The starting design is a 90-residue minibinder aimed at a GreA/GreB-family transcription elongation factor.

Target: MTKAHLLALILARLEANLALARHAAQTAHEAATHEENIAENKYDTLGLEAAYLAAGQARRVEEIRRALSLYQNLQLRPFDAGRGIQLTALVRLVDGQDEEQTLFLGPDAAGLKVQDGDRPVMVITPHSPLGQRLLGRGEGDEIELTLAGVRQRYEVLQVS

Starting binder: DEEEEDEDEEDEEEMDEEAQEYLQKLKERIKILKKMLKRISKHNKDDEEVKPLEEILKQMIKQLYQELKAEFFFPEDYLEILLEEEDDEQ

The predicted pose of the binder on its target:
Amino acid sequence: MTKAHLLALILARLEANLALARHAAQTAHEAATHEENIAENKYDTLGLEAAYLAAGQARRVEEIRRALSLYQNLQLRPFDAGRGIQLTALVRLVDGQDEEQTLFLGPDAAGLKVQDGDRPVMVITPHSPLGQRLLGRGEGDEIELTLAGVRQRYEVLQVS
Amino acid sequence: DEEEEDEDEEDEEEMDEEAQEYLQKLKERIKILKKMLKRISKHNKDDEEVKPLEEILKQMIKQLYQELKAEFFFPEDYLEILLEEEDDEQ
Repeated sequence: MTKAHLLALILARLEANLALARHAAQTAHEAATHEENIAENKYDTLGLEAAYLAAGQARRVEEIRRALSLYQNLQLRPFDAGRGIQLTALVRLVDGQDEEQTLFLGPDAAGLKVQDGDRPVMVITPHSPLGQRLLGRGEGDEIELTLAGVRQRYEVLQVS
Repeated sequence: DEEEEDEDEEDEEEMDEEAQEYLQKLKERIKILKKMLKRISKHNKDDEEVKPLEEILKQMIKQLYQELKAEFFFPEDYLEILLEEEDDEQ
């Protein structure tokens, strides 16, 4: 998988997610403003909950639009061992159970997953706990962090 | 980003504190959505207007789980334990 192909998959997934979030925001908004819910008063909290969901989905729409803009303008960088892992790195890690994961260090959209054939790739960001620890590292380095009492160790197998 | 700035750790505290704050924000959002889903599911006996909201809630929770997995890499077992301690037995 090339990083250019990966970027195309990310953009496509973000556009699909945007369409879904827009539809969800509209659906929740219509539920929040439905006069029969108000008149029946049978579900007093349903209108409030629908309004909360509409606001949440509207925020998600804006988050996805921001992510799209960042990825559309993203310049992919080849890995430079002298600088270590930086934005746009594609990183393969292994944990203490020999489970491997492939991560793309992107500017936004943490948790987004794309699949190229058999290879799942997950987006992480540099401001996340793992992302911060990866910045500047190289192949063979070990990464350690402790979160919520859970100690996590990874080894960097490959970077591109 | 507010009153969670107590420092109760040592030299590694700054990284753990930022990580803990982010984790806590995600946990809180998931907790709110799960409680809302439980309430809406109880009232689902009438409903055509409720089912679309349930689906939106489920998708929002799924998206936040994916974000947690991406940022923290907890095993699935730990994620469920971590999120259920908010449900408390209390």

The binder's second and third helices lie against a helical face of the target around L53. Further along, binder F72, F73 and F74 cover a second patch that includes target M122, P129 and L147. All structures and binding outcomes here are computed, and none has been measured. Each mutant is compared with the baseline, the best design so far.

## Mutant 1

Problem: Binder E18, in helix 2, makes no lasting contact with the target. Would E18D make a poorer binder?

Solution: No, it is predicted to be about as good, and the baseline stays. D18 is also uninvolved, so shortening this acid probably matters little.

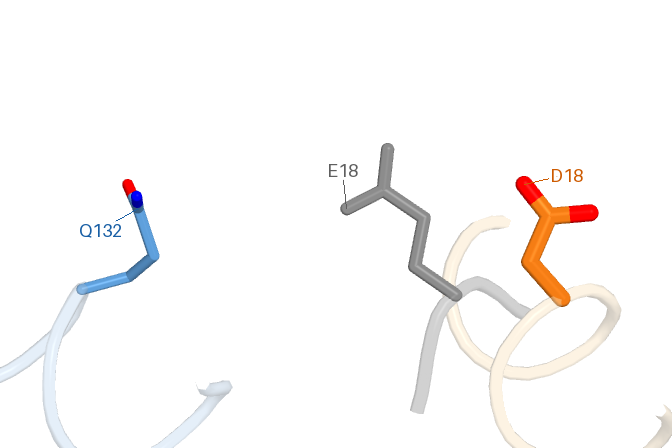
E18D near target Q132, with the old side chain gray, the new one orange and target residues blue. Each close-up shows one of several predicted models, with close polar atoms joined by dashes; the text counts only contacts that most of the models share.

## Mutant 2

Problem: Binder A19, in helix 2, rests against target P129 and L147. Is A19Q likely to hurt the interaction?

Solution: No, it is predicted to help, and becomes the baseline. Q19 keeps P129 and hydrogen-bonds to target Q132 and the H127 backbone. Its long amide side chain probably reaches partners that a methyl group cannot.

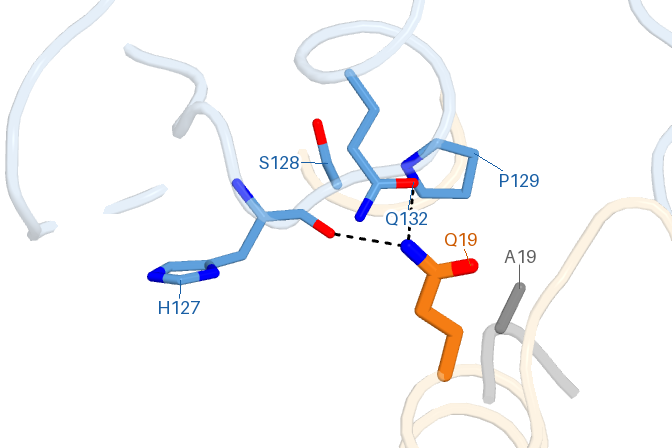
A19Q with target H127, S128, P129 and Q132, the old binder overlaid on the new pose.

## Mutant 3

Problem: Binder Q19 holds those bonds, Q63 bonds to target R60, F72 meets target P129 and Q152, and P75 touches target V150. Is Q19N+Q63N+F72L+P75Q a good idea?

Solution: A bad one: predicted binding drops sharply. N19 loses its partners, N63 and Q75 only graze the target, and L72 touches P129 and L147 without the backbone bond to Q152. The shorter amides probably lack reach, though no change is isolated.

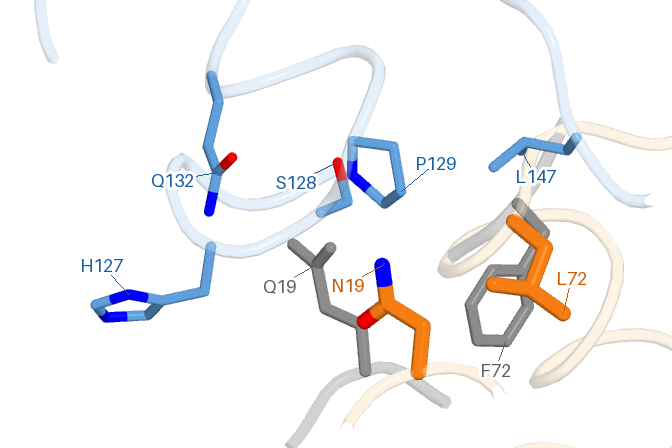
Q19N and F72L with target H127, P129, Q132 and L147.

## Mutant 4

Problem: Binder M36, in helix 2, lies across target E49, Y52 and L53. A colleague expects M36V to bind more poorly. Do you agree?

Solution: The prediction sides with your colleague. V36 retains only target E49. With these neighbours, the shorter side chain apparently leaves hydrophobic surface uncovered.

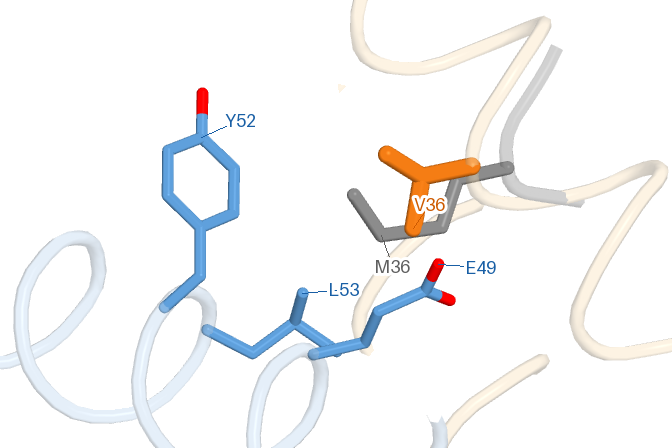
M36V with target E49, Y52 and L53.

## Mutant 5

Problem: Binder M60, in helix 3, contacts target L53 and Q57. Does M60Q improve the fit?

Solution: No, modelled binding worsens, and the baseline stands. Q60 keeps only Q57. In this setting, the amide seems to give up a hydrophobic contact without gaining a hydrogen bond.

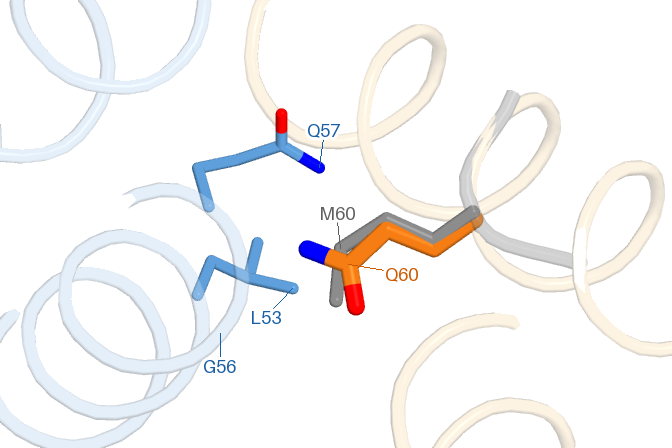
M60Q with target L53, G56 and Q57.

## Mutant 6

Problem: Binder R29, in helix 2, sits near target R59. Binder F73, in a loop, touches target Q101, L103, M122, L130 and Y154. How would you characterise R29E+F73M?

Solution: Predicted binding improves, and both changes enter the baseline. E29 hydrogen-bonds to target Y52, while M73 keeps only M122 and L130. Relief of charge repulsion may contribute, but neither change is tested alone.

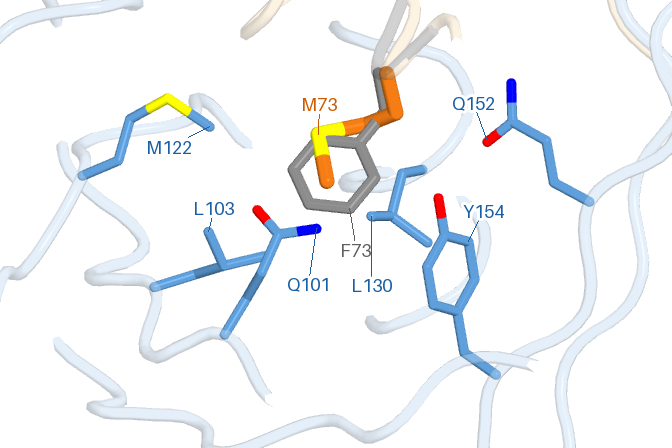
F73M with target Q101, L103, M122, L130 and Y154.

## Mutant 7

Problem: Binder M36 now touches target E49 and Y52, L57 meets target L53, M60 meets target L53 and Q57, and Q66 grazes target G111. Would M36V+L57A+M60Q+Q66V weaken binding?

Solution: No, predicted binding is stronger, and all four carry forward. V36 and A57 both touch target L53, Q60 bonds to its backbone, and V66 settles against G111. M36V and M60Q each hurt alone on the earlier baseline, so context matters. Perhaps the small A57 lets its neighbours seat differently.

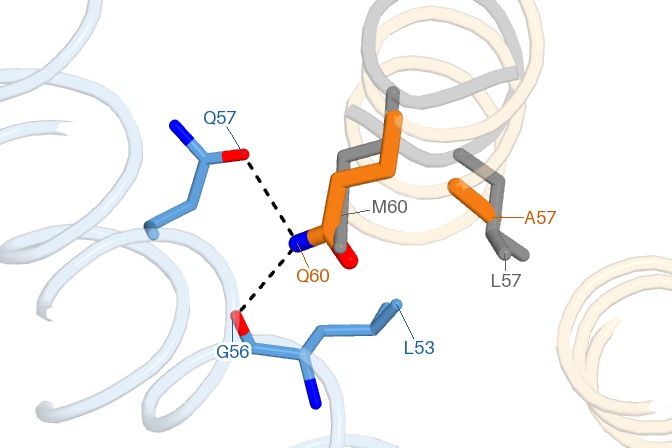
M60Q and L57A with target L53, G56 and Q57.

## Mutant 8

Problem: Binder H43 contacts target D44 and L46, while N44 is free. Binder I56 spans target A24, T27, A28, L53 and Q57, and F74 covers target L147, A148 and V150. Is H43D+N44Y+I56V+F74I likely to hurt?

Solution: Yes, it is predicted to, so it is dropped. Y44 reaches L46, but D43 disengages, V56 loses target A28 and L53, and I74 makes only glancing contact. Thinner packing on both patches is a plausible cause.

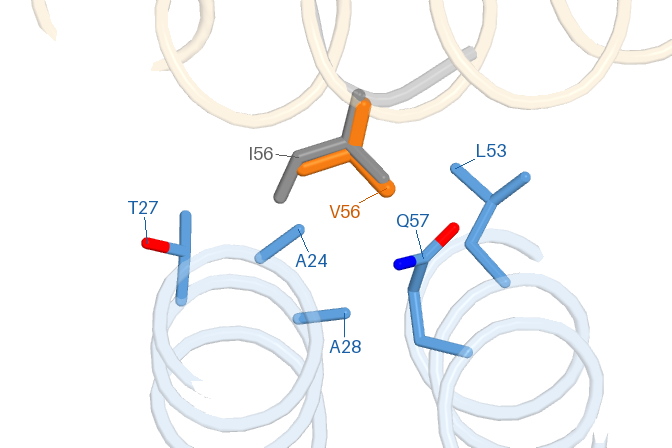
I56V with target A24, T27, A28, L53 and Q57.

## Mutant 9

Problem: Binder Q19, Q60 and F72 bond to target H127, L53 and Q152 respectively, each through a backbone atom, and binder E71 touches target S128. Good idea or bad: Q19S+Q60I+E71P+F72L?

Solution: Bad, with a large predicted loss. Those bonds disappear, although S19 still bonds to target Q132, and P71 and L72 merely brush the surface. Proline may also distort the end of helix 3.

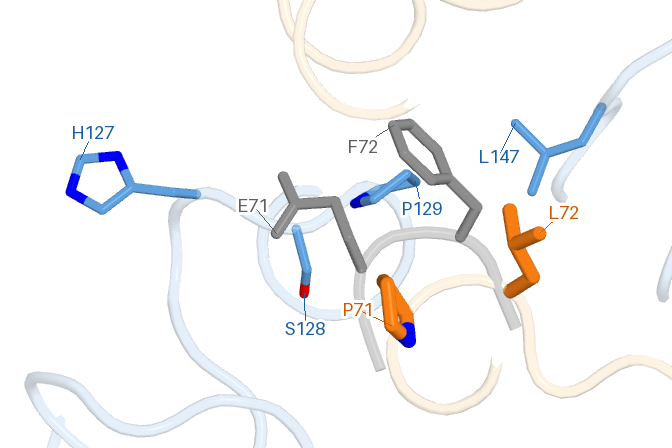
F72L and E71P with target H127, S128, P129 and L147.

## Mutant 10

Problem: In helix 3, binder L53 nestles among target A28, A31, L46, A50 and L53. Binder P52 grazes target T27, A57 touches target L53, and E67 forms a salt bridge with target R60. Is your colleague right to expect weaker binding from P52V+L53F+A57F+E67K?

Solution: Yes, it is predicted to be far weaker. F53 loses L46, F57 finds no new partner, V52 makes no contact, and K67 pairs with target E63 instead. The added rings may crowd the helices apart.

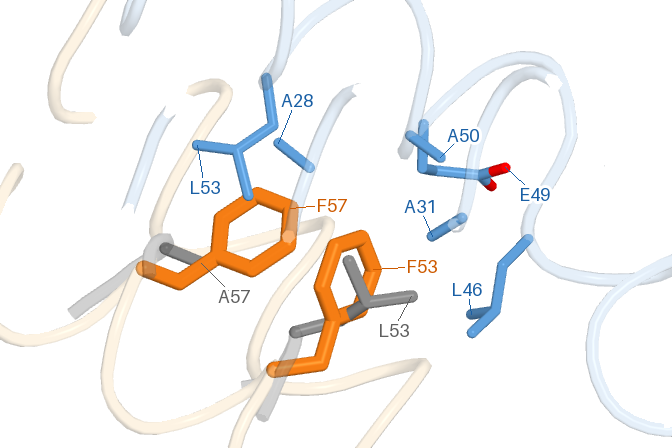
L53F and A57F with target A28, A31, L46, A50 and L53.

## Mutant 11

Problem: Binder E14 pairs with target R133, V36 and I40 together cover target L46, E49 and L53, and binder L53 fills its hollow. Does E14T+V36K+I40K+L53V improve complementarity?

Solution: No, computed binding worsens. T14 trades the salt bridge for bonds to the target T146 backbone, K36 shifts to target Y52, and K40 and V53 scarcely engage. Lysines probably suit this hydrophobic patch poorly, and valine seems too short for the hollow.

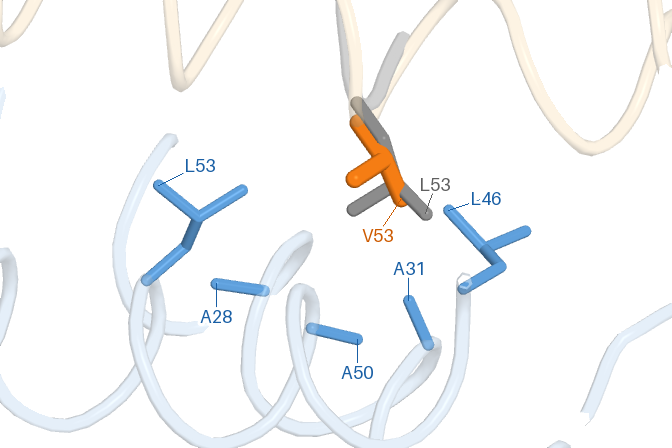
L53V with target A28, A31, L46, A50 and L53.

## Mutant 12

Problem: Binder E29 and I32 contact target Y52, while binder L53 and A57 flank target L53. Characterise E29R+I32L+L53N+A57M.

Solution: Predicted binding is badly impaired. L32 and M57 keep their partners, but N53 retains only target L53. R29 gains a salt bridge to target E63 while approaching target R59 again. Lost packing and renewed repulsion may share the blame.

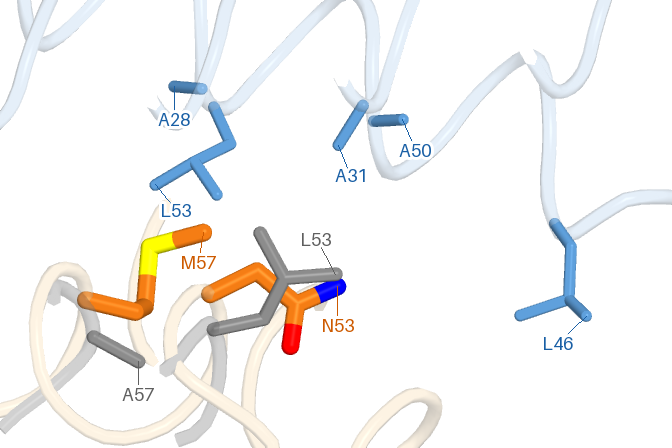
L53N and A57M with target A28, A31, L46, A50 and L53.

## Mutant 13

Problem: Binder E10, in helix 1, has no regular partner on the target. Would E10L make a poorer binder?

Solution: No, predicted binding is comparable, and the baseline stays. L10 also sits clear of the target, so its hydrophobic side chain presumably has nothing to cover.

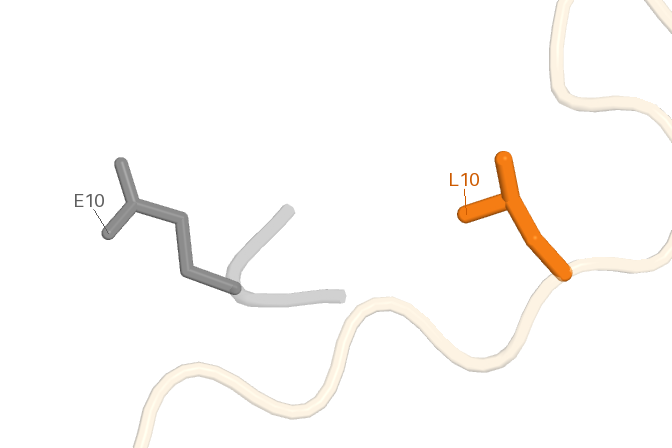
E10L, the old binder overlaid on the new pose, with no target residue close enough to draw.

## Mutant 14

Problem: Binder I32 touches target Y52, E48 is free, E49 bonds to target H34, and Y78 bonds to the target A148 backbone. Is I32T+E48P+E49T+Y78E likely to hurt?

Solution: No, predicted binding holds, and the baseline stays. Both bonds go, yet T32, T49 and E78 still touch target Y52, A31 and V150 respectively, while P48 is free. These bonds may be peripheral and contribute little.

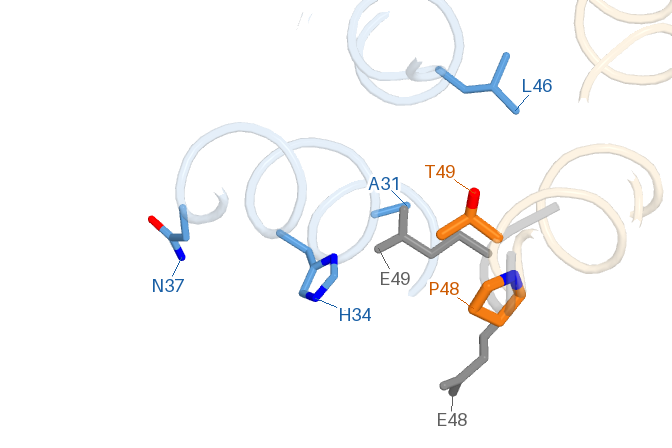
E49T and E48P with target A31, H34, N37 and L46.

## Mutant 15

Problem: Binder E67, in helix 3, pairs with target R60 but also lies near target E63. Is E67S a good idea or a bad one?

Solution: Neither, as modelled binding holds steady and the baseline remains. S67 leaves both charges behind, so the lost attraction and repulsion may roughly cancel.

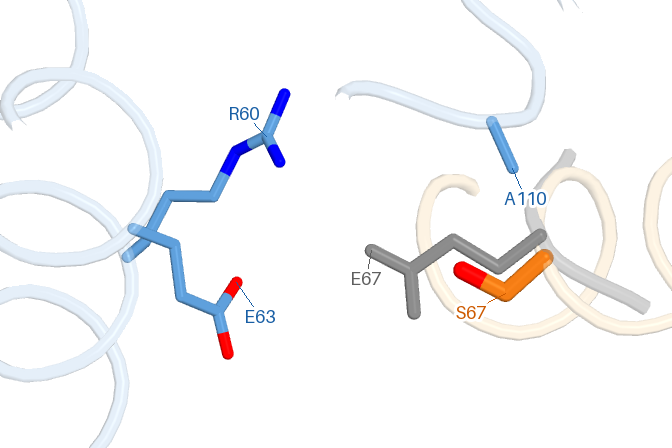
E67S with target R60, E63 and A110.

## What the target wants

The best design is mutant 7, carrying A19Q+R29E+M36V+L57A+M60Q+Q66V+F73M, and it is predicted to bind far better than the start.

Final binder: DEEEEDEDEEDEEEMDEEQQEYLQKLKEEIKILKKVLKRISKHNKDDEEVKPLEEIAKQQIKQLYVELKAEFMFPEDYLEILLEEEDDEQ

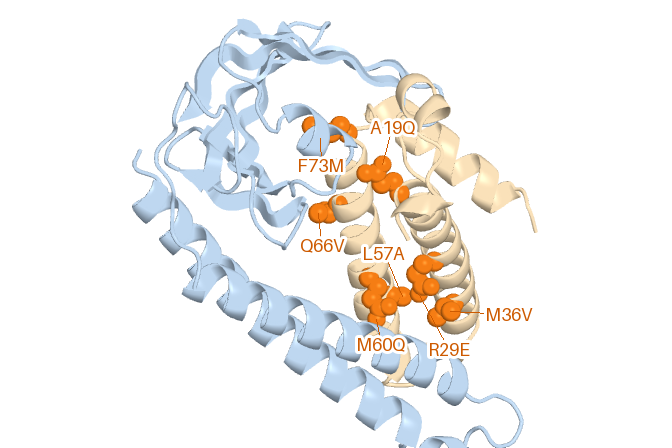
The final complex, with the target pale blue, the binder pale orange and changed side chains as orange spheres.

On the helical face, the predictions favor hydrophobic side chains of the right size: leucine at binder position 53 and isoleucine at 40 and 56. They favor V36 and Q60 only in company with A57 and V66, and an acid at binder 29 over an arginine facing target R59.

On the second patch, they favor glutamine at binder 19, long enough to bond to target H127 and Q132, the clearest gain from a single change. Phenylalanines at binder 72 and 74 cover the surface around target L147, and methionine serves at 73.

The predictions argue against shortening Q19, shrinking those phenylalanines, placing lysines at 36 and 40, or making position 53 smaller, aromatic or polar, though all this evidence comes from combined changes. Binder positions 10, 18 and 67 appear tolerant.